Student: The target is a DUF6894 domain-containing protein from Hyphomicrobiales.

Target sequence: MPTFNVRMDTGDGPDDGEPIDFPDAKQAAYDAQVAMAEVAREKIPGEKRAALGIEIDDVDGNVVYRATMDFQGRDAADPDPAPLTAEVLPQGPRD

Starting minibinder: STSEGTKQLTRLFFRSLMKQADRKAERLKAAGKYTPEGRREVEEEKERIIANHKRIMARLNAQ

The predicted pose of the binder on its target:
């Protein structure tokens, strides 16, 4: 099975990555979608914010899949939510 | 059915969430904000991460 490099980002930027074998990129992307949905399903209840990200690269360094989600909930007792951090952080290659 | 790839990615997500909780504690310490309340927040977050991980893996393994 081909090996892919998988990097996770749970809010502090992507990690260094982990080698994981998948039959192909299509299966890697599908497994990533399922895993993100499962983690989100359990993380969002009881959390005001949830941020999840995944990037999957092949052995040549090509990105074959990337996904992110950002959730922020607010109830009536909470203060107004903070702006999304992407708008307020000085960030890299797009600039 | 649940693949081993899905299970591996799920474990990696929870490892990342635990590392993020540790980094939050370190940021609080550096800012002088690792009070008993701040520590309790981090501990509660870690407890939720652990409990959620167990619940998800039990569901994935039962499929």
């Amino acid at each position: 099975m081909p090996t892919f490099n998988v990097r996770m980002d749970t809010g502090d930027g992507p990690d260094d990555g982990e080698p994981i074998d998948f039959p192909d990129a299509k299966q890697a992307a599908y497994d990533a979608q399922v895993a993100m949905a499962e983690v989100a399903r359990e993380k969002i209840p009881g959390e005001k914010r949830a941020a999840l990200g995944i990037e999957i690269d092949d052995v040549d360094g090509n990105v074959v899949y990337r996904a992110t989600m950002d959730f922020q909930g607010r109830d009536a007792a909470d203060p107004d939510p903070a702006p999304l951090t992407a708008e307020v952080l000085p960030q890299g290659p797009r600039d | 059915s649940t693949s081993e790839g899905t299970k591996q990615l799920t474990r990696l997500f929870f490892r990342s969430l635990m590392k993020q909780a540790d980094r939050k504690a370190e940021r609080l310490k550096a800012a002088g904000k690792y009070t008993p309340e701040g520590r309790r927040e981090v501990e509660e977050e870690k407890e939720r991460i652990i409990a959620n991980h167990k619940r998800i893996m039990a569901r994935l393994n039962a499929q």

Tutor: All structures and outcomes here come from computation, not experiment.

Student: In which direction does the binder mutation Leu12Ile move binding, if any?

Tutor: Downward: predicted binding deteriorates. Isoleucine touches the target's Met8, Glu18 and Ile20 just as leucine does, but the binder's Leu9, on the same first helix, loses target Ile54. Branching nearer the backbone may disturb the fit.

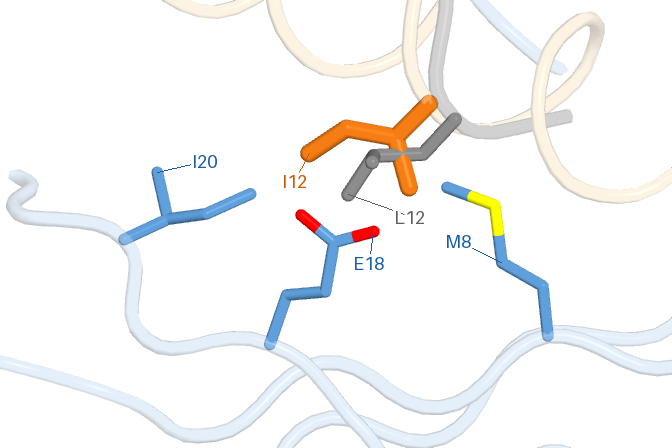
Leu12Ile, with the old side chain gray, the new one orange, and target Met8, Glu18 and Ile20 blue. Each close-up shows one of several predicted models, with close polar atoms joined by dashes; some don't hold up in repeat predictions, and the text doesn't count them.

Student: After Arg23Glu, how well does it bind?

Tutor: Less well, the prediction says. A salt bridge with Asp12, in a target loop, gives way to neighbouring negative charges that probably repel. Binder Leu17 also loses target Lys43.

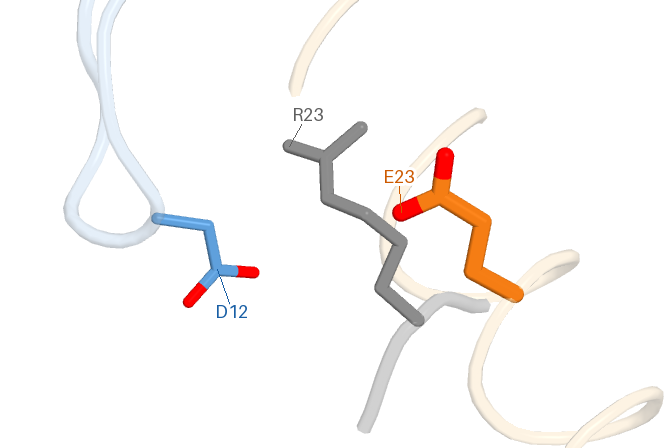
Arg23Glu beside target Asp12.

Student: True or false: Arg48Tyr would outperform the running best.

Tutor: False, a tie is predicted. On the binder's second helix, tyrosine rests against target Glu42, where arginine has no lasting contact. Binder Arg27 meanwhile loses its salt bridge to target Asp12, perhaps cancelling any gain.

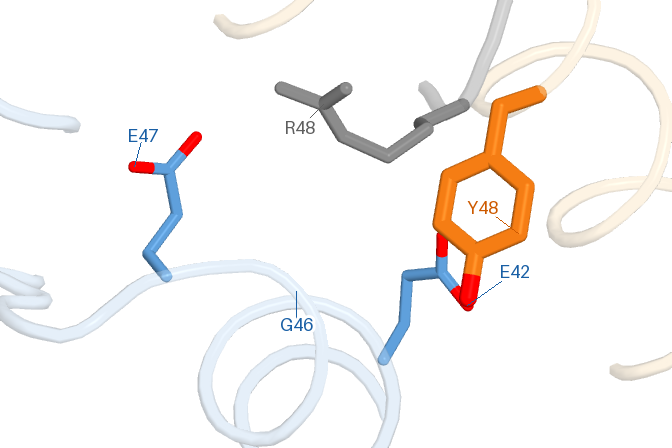
Arg48Tyr with target Glu42, Gly46 and Glu47.

Student: Does Leu9Asp + Phe13Tyr make a weaker binder?

Tutor: Yes, it is predicted to be far weaker. Leu9 normally nestles among target Val6, Met8, Phe22 and Ile54, and Phe13 among Ala35, Met36, Val39 and Leu52. This candidate cannot be placed reliably. Burying a charge in that oily surface is a likely cause, though both mutations add polarity.

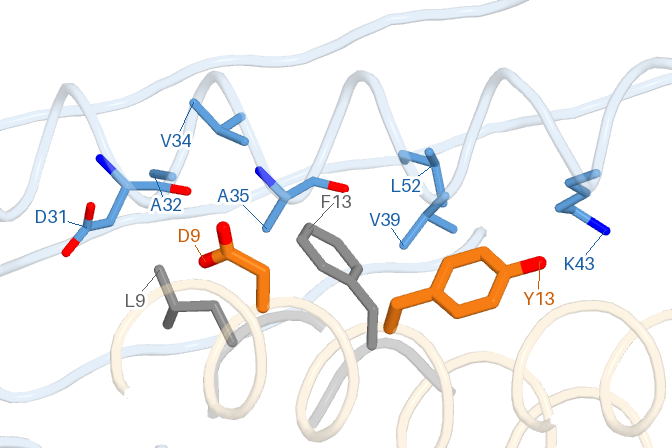
Leu9Asp + Phe13Tyr laid onto the earlier pose, with target Asp31, Ala35, Val39 and Leu52.

Student: Would Thr6His + Leu12Asp outcompete the running best?

Tutor: No, it is expected to lose. His6 still touches target Asp31 and Val34, but lacks threonine's hydrogen bond to Asp31. The new aspartate loses target Ile20 and sits near negatively charged Glu18. Either mutation could be responsible.

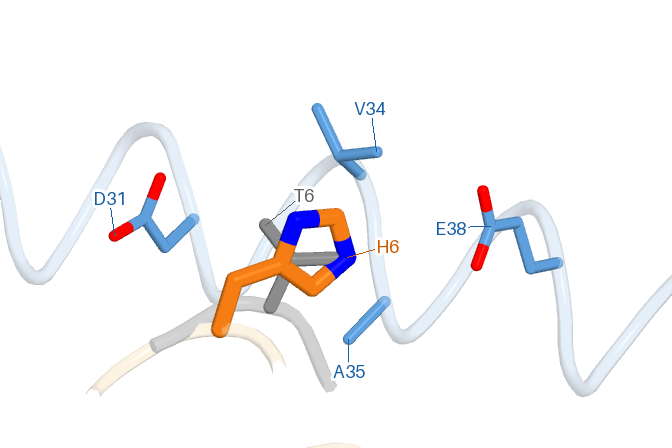
Thr6His with target Asp31, Val34 and Ala35.

Student: Which way does binding go with Phe13Tyr + Ile56Lys?

Tutor: Downward, as modelled. Tyr13 loses target Thr10, Leu52 and Ile54, while Lys56 keeps isoleucine's contact with target Glu38. That suggests the hydroxyl fits this largely nonpolar pocket poorly, without clearing the lysine.

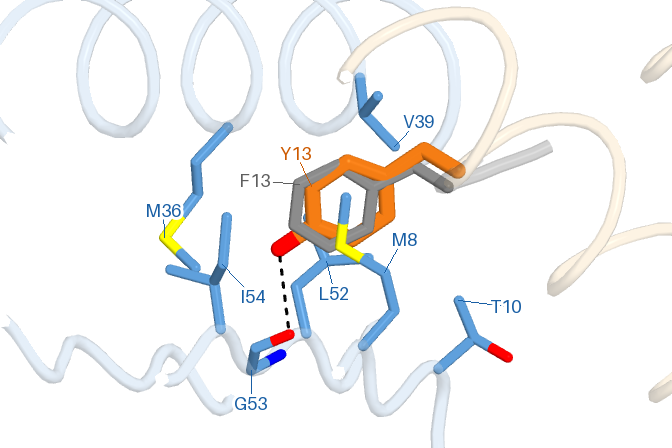
Phe13Tyr with target Met8, Thr10, Leu52 and Ile54.

Student: How well does it bind after Ser3His + Ile56Arg?

Tutor: Far less well, by prediction. His3 drops serine's hydrogen bond to target Asp31, while Arg56 still meets target Glu38. Binder Leu9 trades target Ile54 for Ile20, which binder Leu12 loses. These shifts don't fully explain so large a fall.

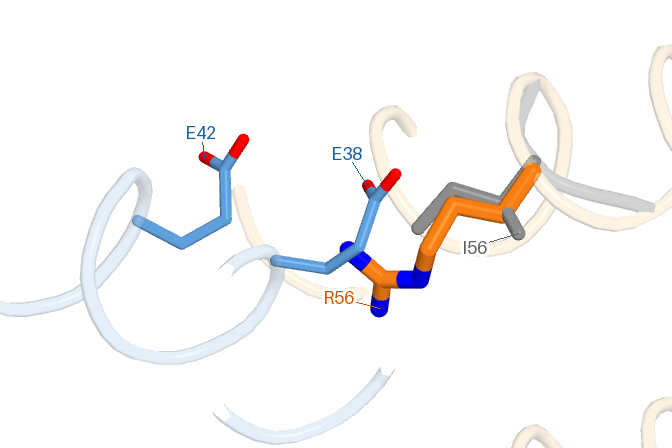
Ile56Arg near target Glu38 and Glu42, with the old binder laid onto the new pose.

Student: True or false: Arg59Leu would beat the running best.

Tutor: False, it is predicted to underperform. Arginine forms a salt bridge with target Glu38, despite the target's Arg41 nearby. Leucine makes no lasting contact and may suit this charged patch poorly, even though binder Asn52 gains a hydrogen bond to target Glu42.

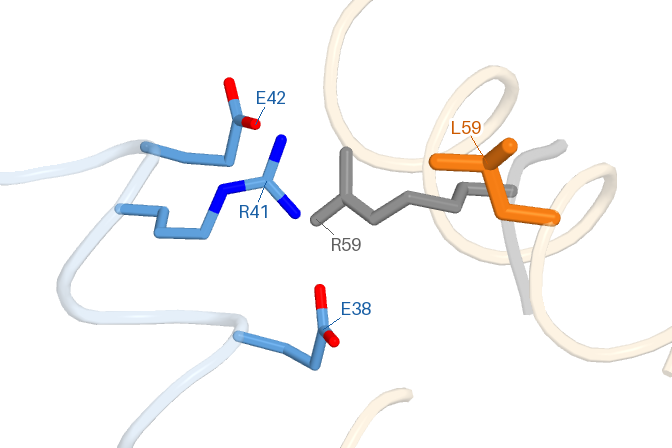
Arg59Leu with target Glu38, Arg41 and Glu42.

Student: I wonder whether Leu9Met + Arg15Lys weakens binding.

Tutor: Not weaker, just equivalent in the prediction. Met9 fills much the same pocket, exchanging target Met8 for Ala35, and Lys15 preserves the salt bridge with target Glu18. Each retains its predecessor's chemistry, which probably explains the tolerance.

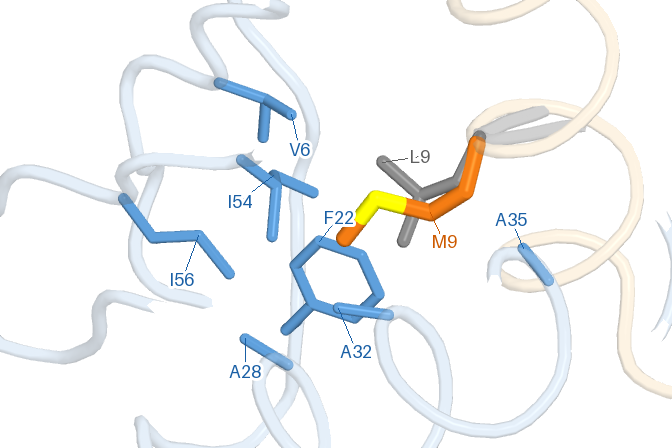
Leu9Met with target Val6, Phe22, Ala35 and Ile54.

Student: Would Leu9Arg + Asn52Arg outcompete the running best?

Tutor: No, it is expected to lose heavily. No dependable bound arrangement emerges. Asn52 ordinarily lies against target Glu42, and its replacement may matter, but a charge in Leu9's hydrophobic pocket is again the likelier problem.

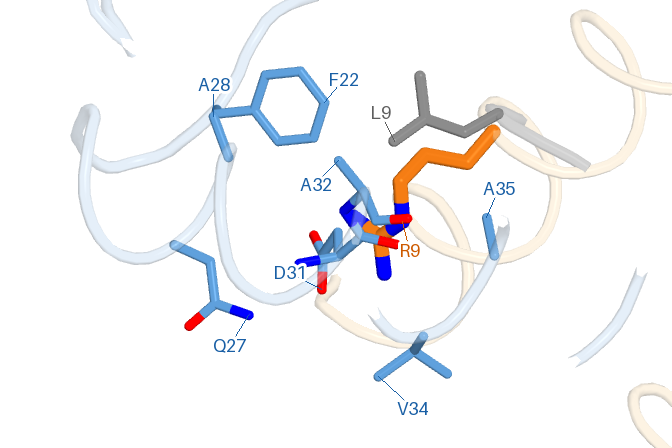
Leu9Arg laid onto the earlier pose, with target Phe22, Asp31 and Ala32.

Student: Does Leu12Met + Arg23Tyr shift binding either way?

Tutor: No shift is predicted. Met12 keeps leucine's partners and adds target Val6. Tyr23 leans on target Asp12 without a salt bridge, suggesting that losing the attraction is more tolerable than introducing repulsion.

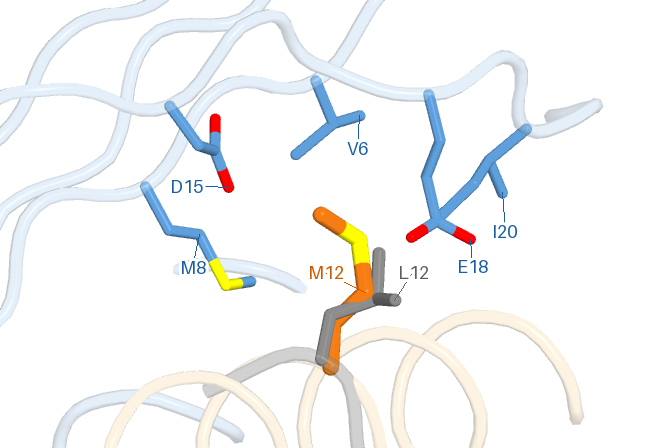
Leu12Met with target Val6, Met8, Glu18 and Ile20.

Student: After Thr6Ile, how well does it bind?

Tutor: Better, according to the prediction, so it replaces the starting design as the running best. Isoleucine gives up the hydrogen bond to target Asp31 and packs against Asp31 and Val34. Nonpolar contact with this target helix seems worth more than that bond.

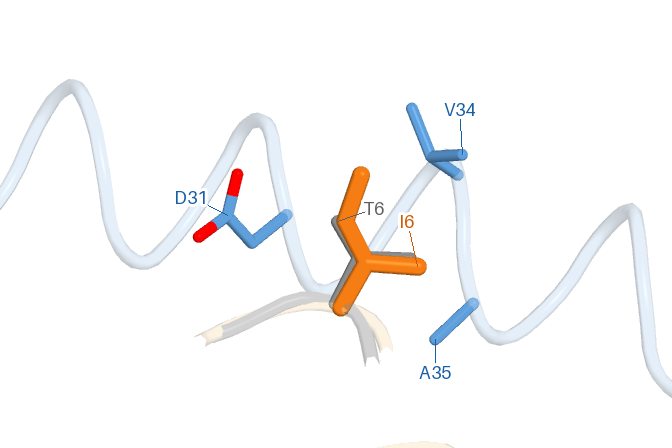
Thr6Ile with target Asp31, Val34 and Ala35.

Student: True or false: adding Arg48Asn + Arg59His would outperform that design.

Tutor: False, they are predicted to tie. In the running best, Arg48 pairs with target Glu47, and Arg59 with target Glu38 and Glu42. Asn48 disengages and His59 only grazes Glu38. Those salt bridges appear dispensable here, and the contacts don't explain why histidine is tolerated when leucine is not.

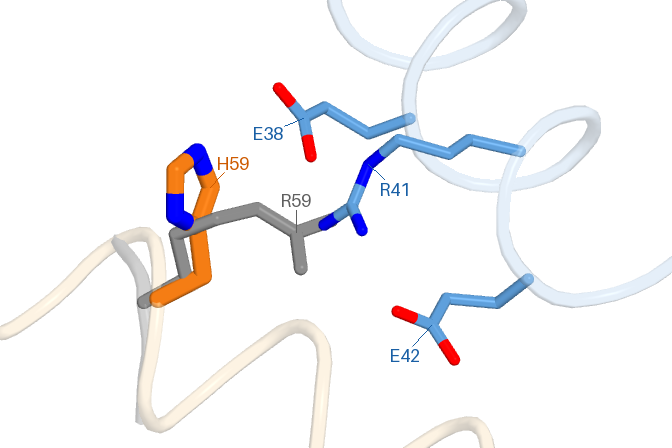
Arg59His with target Glu38, Arg41 and Glu42.

Student: Might Leu12Ser + Arg55Met make it a weaker binder?

Tutor: Yes, weaker as modelled. Ser12 hydrogen-bonds to target Glu18 but loses Ile20, and binder Leu9 loses target Ile54. Met55 gives up a salt bridge with target Glu42 and scarcely reaches it. Reduced hydrophobic packing is a plausible cause, though the mutations aren't separated.

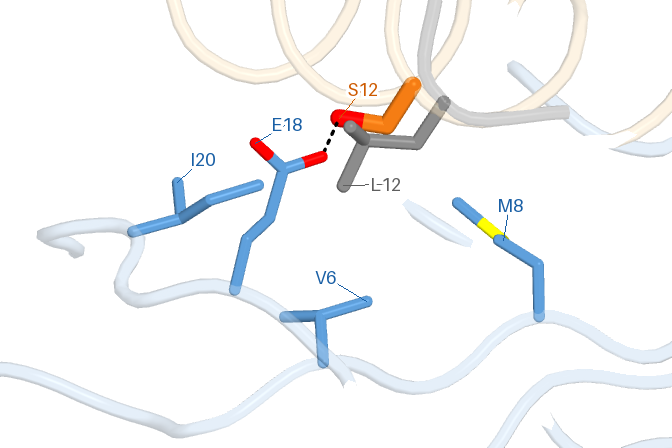
Leu12Ser with target Met8, Glu18 and Ile20.

Student: Would Ser16Arg + Arg27Asp win against the running best?

Tutor: No, it is expected to lose. Arg16 trades serine's hydrogen bond to target Thr10 for bonds to the target backbone at Met8 and Gly13, plus a salt bridge with Asp15. Asp27 loses a faint contact with target Asp12. Binder Leu9 and Phe13 lose target Ile54 and Ala35 respectively, while gaining other partners, so the new polar contacts may come at the expense of the central fit.

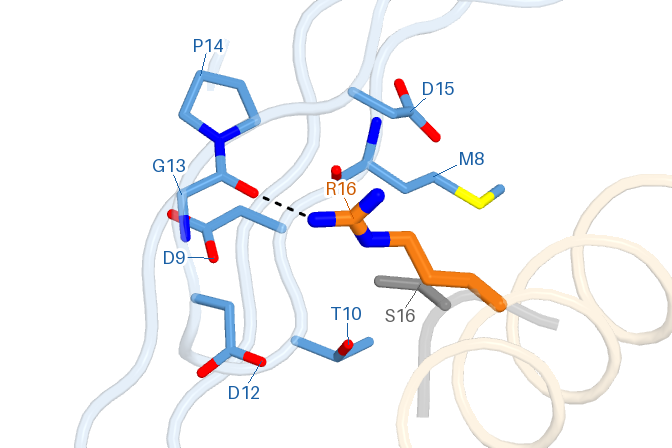
Ser16Arg with target Met8, Thr10, Gly13 and Asp15.

Student: In which direction does Thr10Val + Ile56Val take binding?

Tutor: Upward: predicted binding improves, and this candidate becomes the running best. The binder's Thr10 only brushes target Ala35 and Val39, whereas valine settles against both. Val56 keeps target Glu38 and Glu42, and binder Leu60 gains Glu38. Swapping a hydroxyl for a methyl beside nonpolar residues plausibly helps, but neither mutation can be credited alone.

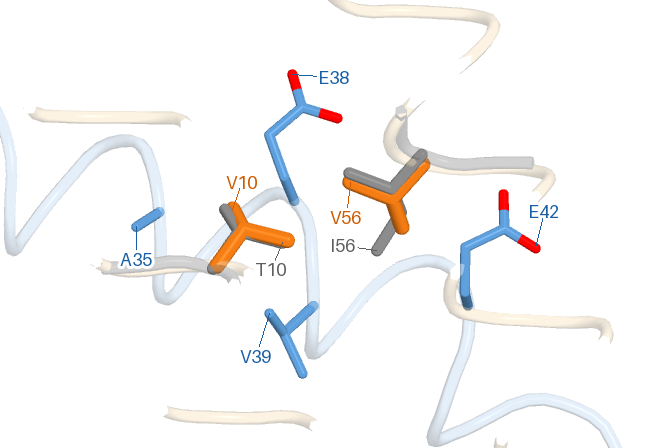
Thr10Val + Ile56Val with target Ala35, Glu38, Val39 and Glu42.

Student: And how well does it bind after Phe14Ala + Arg55Lys?

Tutor: Better, the prediction says, and both mutations are kept. Ala14 gives up contact with target Val39, Lys55 touches target Glu42 without arginine's salt bridge, and binder Phe13 loses target Ile54. These losses don't explain the gain.

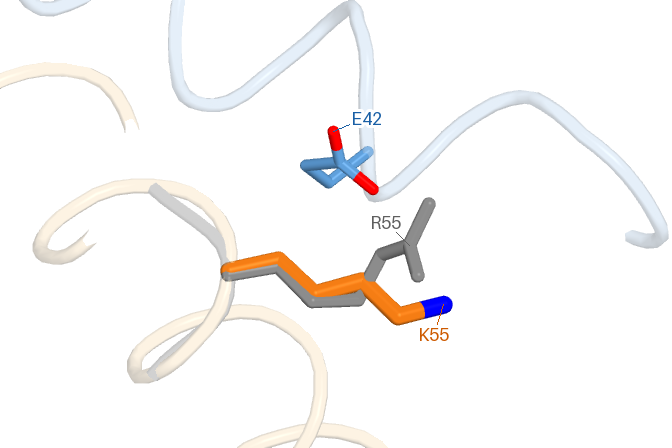
Arg55Lys beside target Glu42.

Student: Which design is best overall?

Tutor: The one carrying Thr6Ile + Thr10Val + Phe14Ala + Arg55Lys + Ile56Val. It is predicted to bind far better than the start, with a confidently modelled interface.

Its sequence: STSEGIKQLVRLFARSLMKQADRKAERLKAAGKYTPEGRREVEEEKERIIANHKKVMARLNAQ

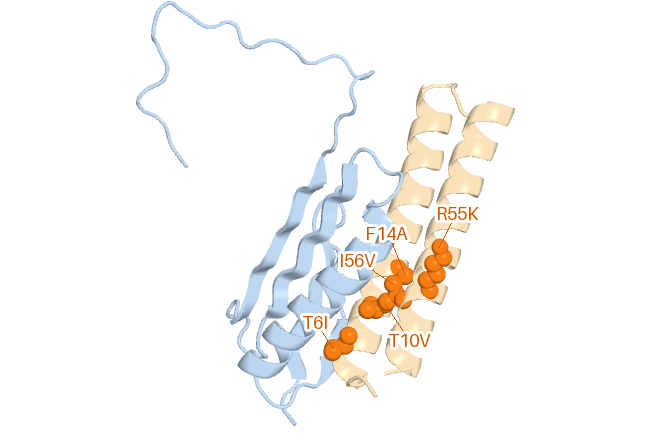
The final complex, with the target pale blue, the binder pale orange and the mutated side chains as orange spheres.

Student: So what does this target want from a binder?

Tutor: The predictions favor a hydrophobic face on the binder's first helix, set against the target's helix and strands: leucine or methionine at 9 and 12, phenylalanine at 13, and nonpolar neighbours such as Ile6 and Val10. Around it, they favor keeping a positive residue at 15 for target Glu18, a small Ser16 for target Thr10, and arginines at 23 and 27 near target Asp12, though tyrosine at 23 is tolerated.

The second helix covers target Glu38 and Glu42 with Asn52, Lys55, Val56, Arg59 and Leu60, and several of its salt bridges seem optional.

The predictions argue against isoleucine at 12, glutamate at 23 and leucine at 59. Paired mutations also warn, less directly, against charge at 9, small polar residues at 12, tyrosine at 13 and long positive side chains at 56.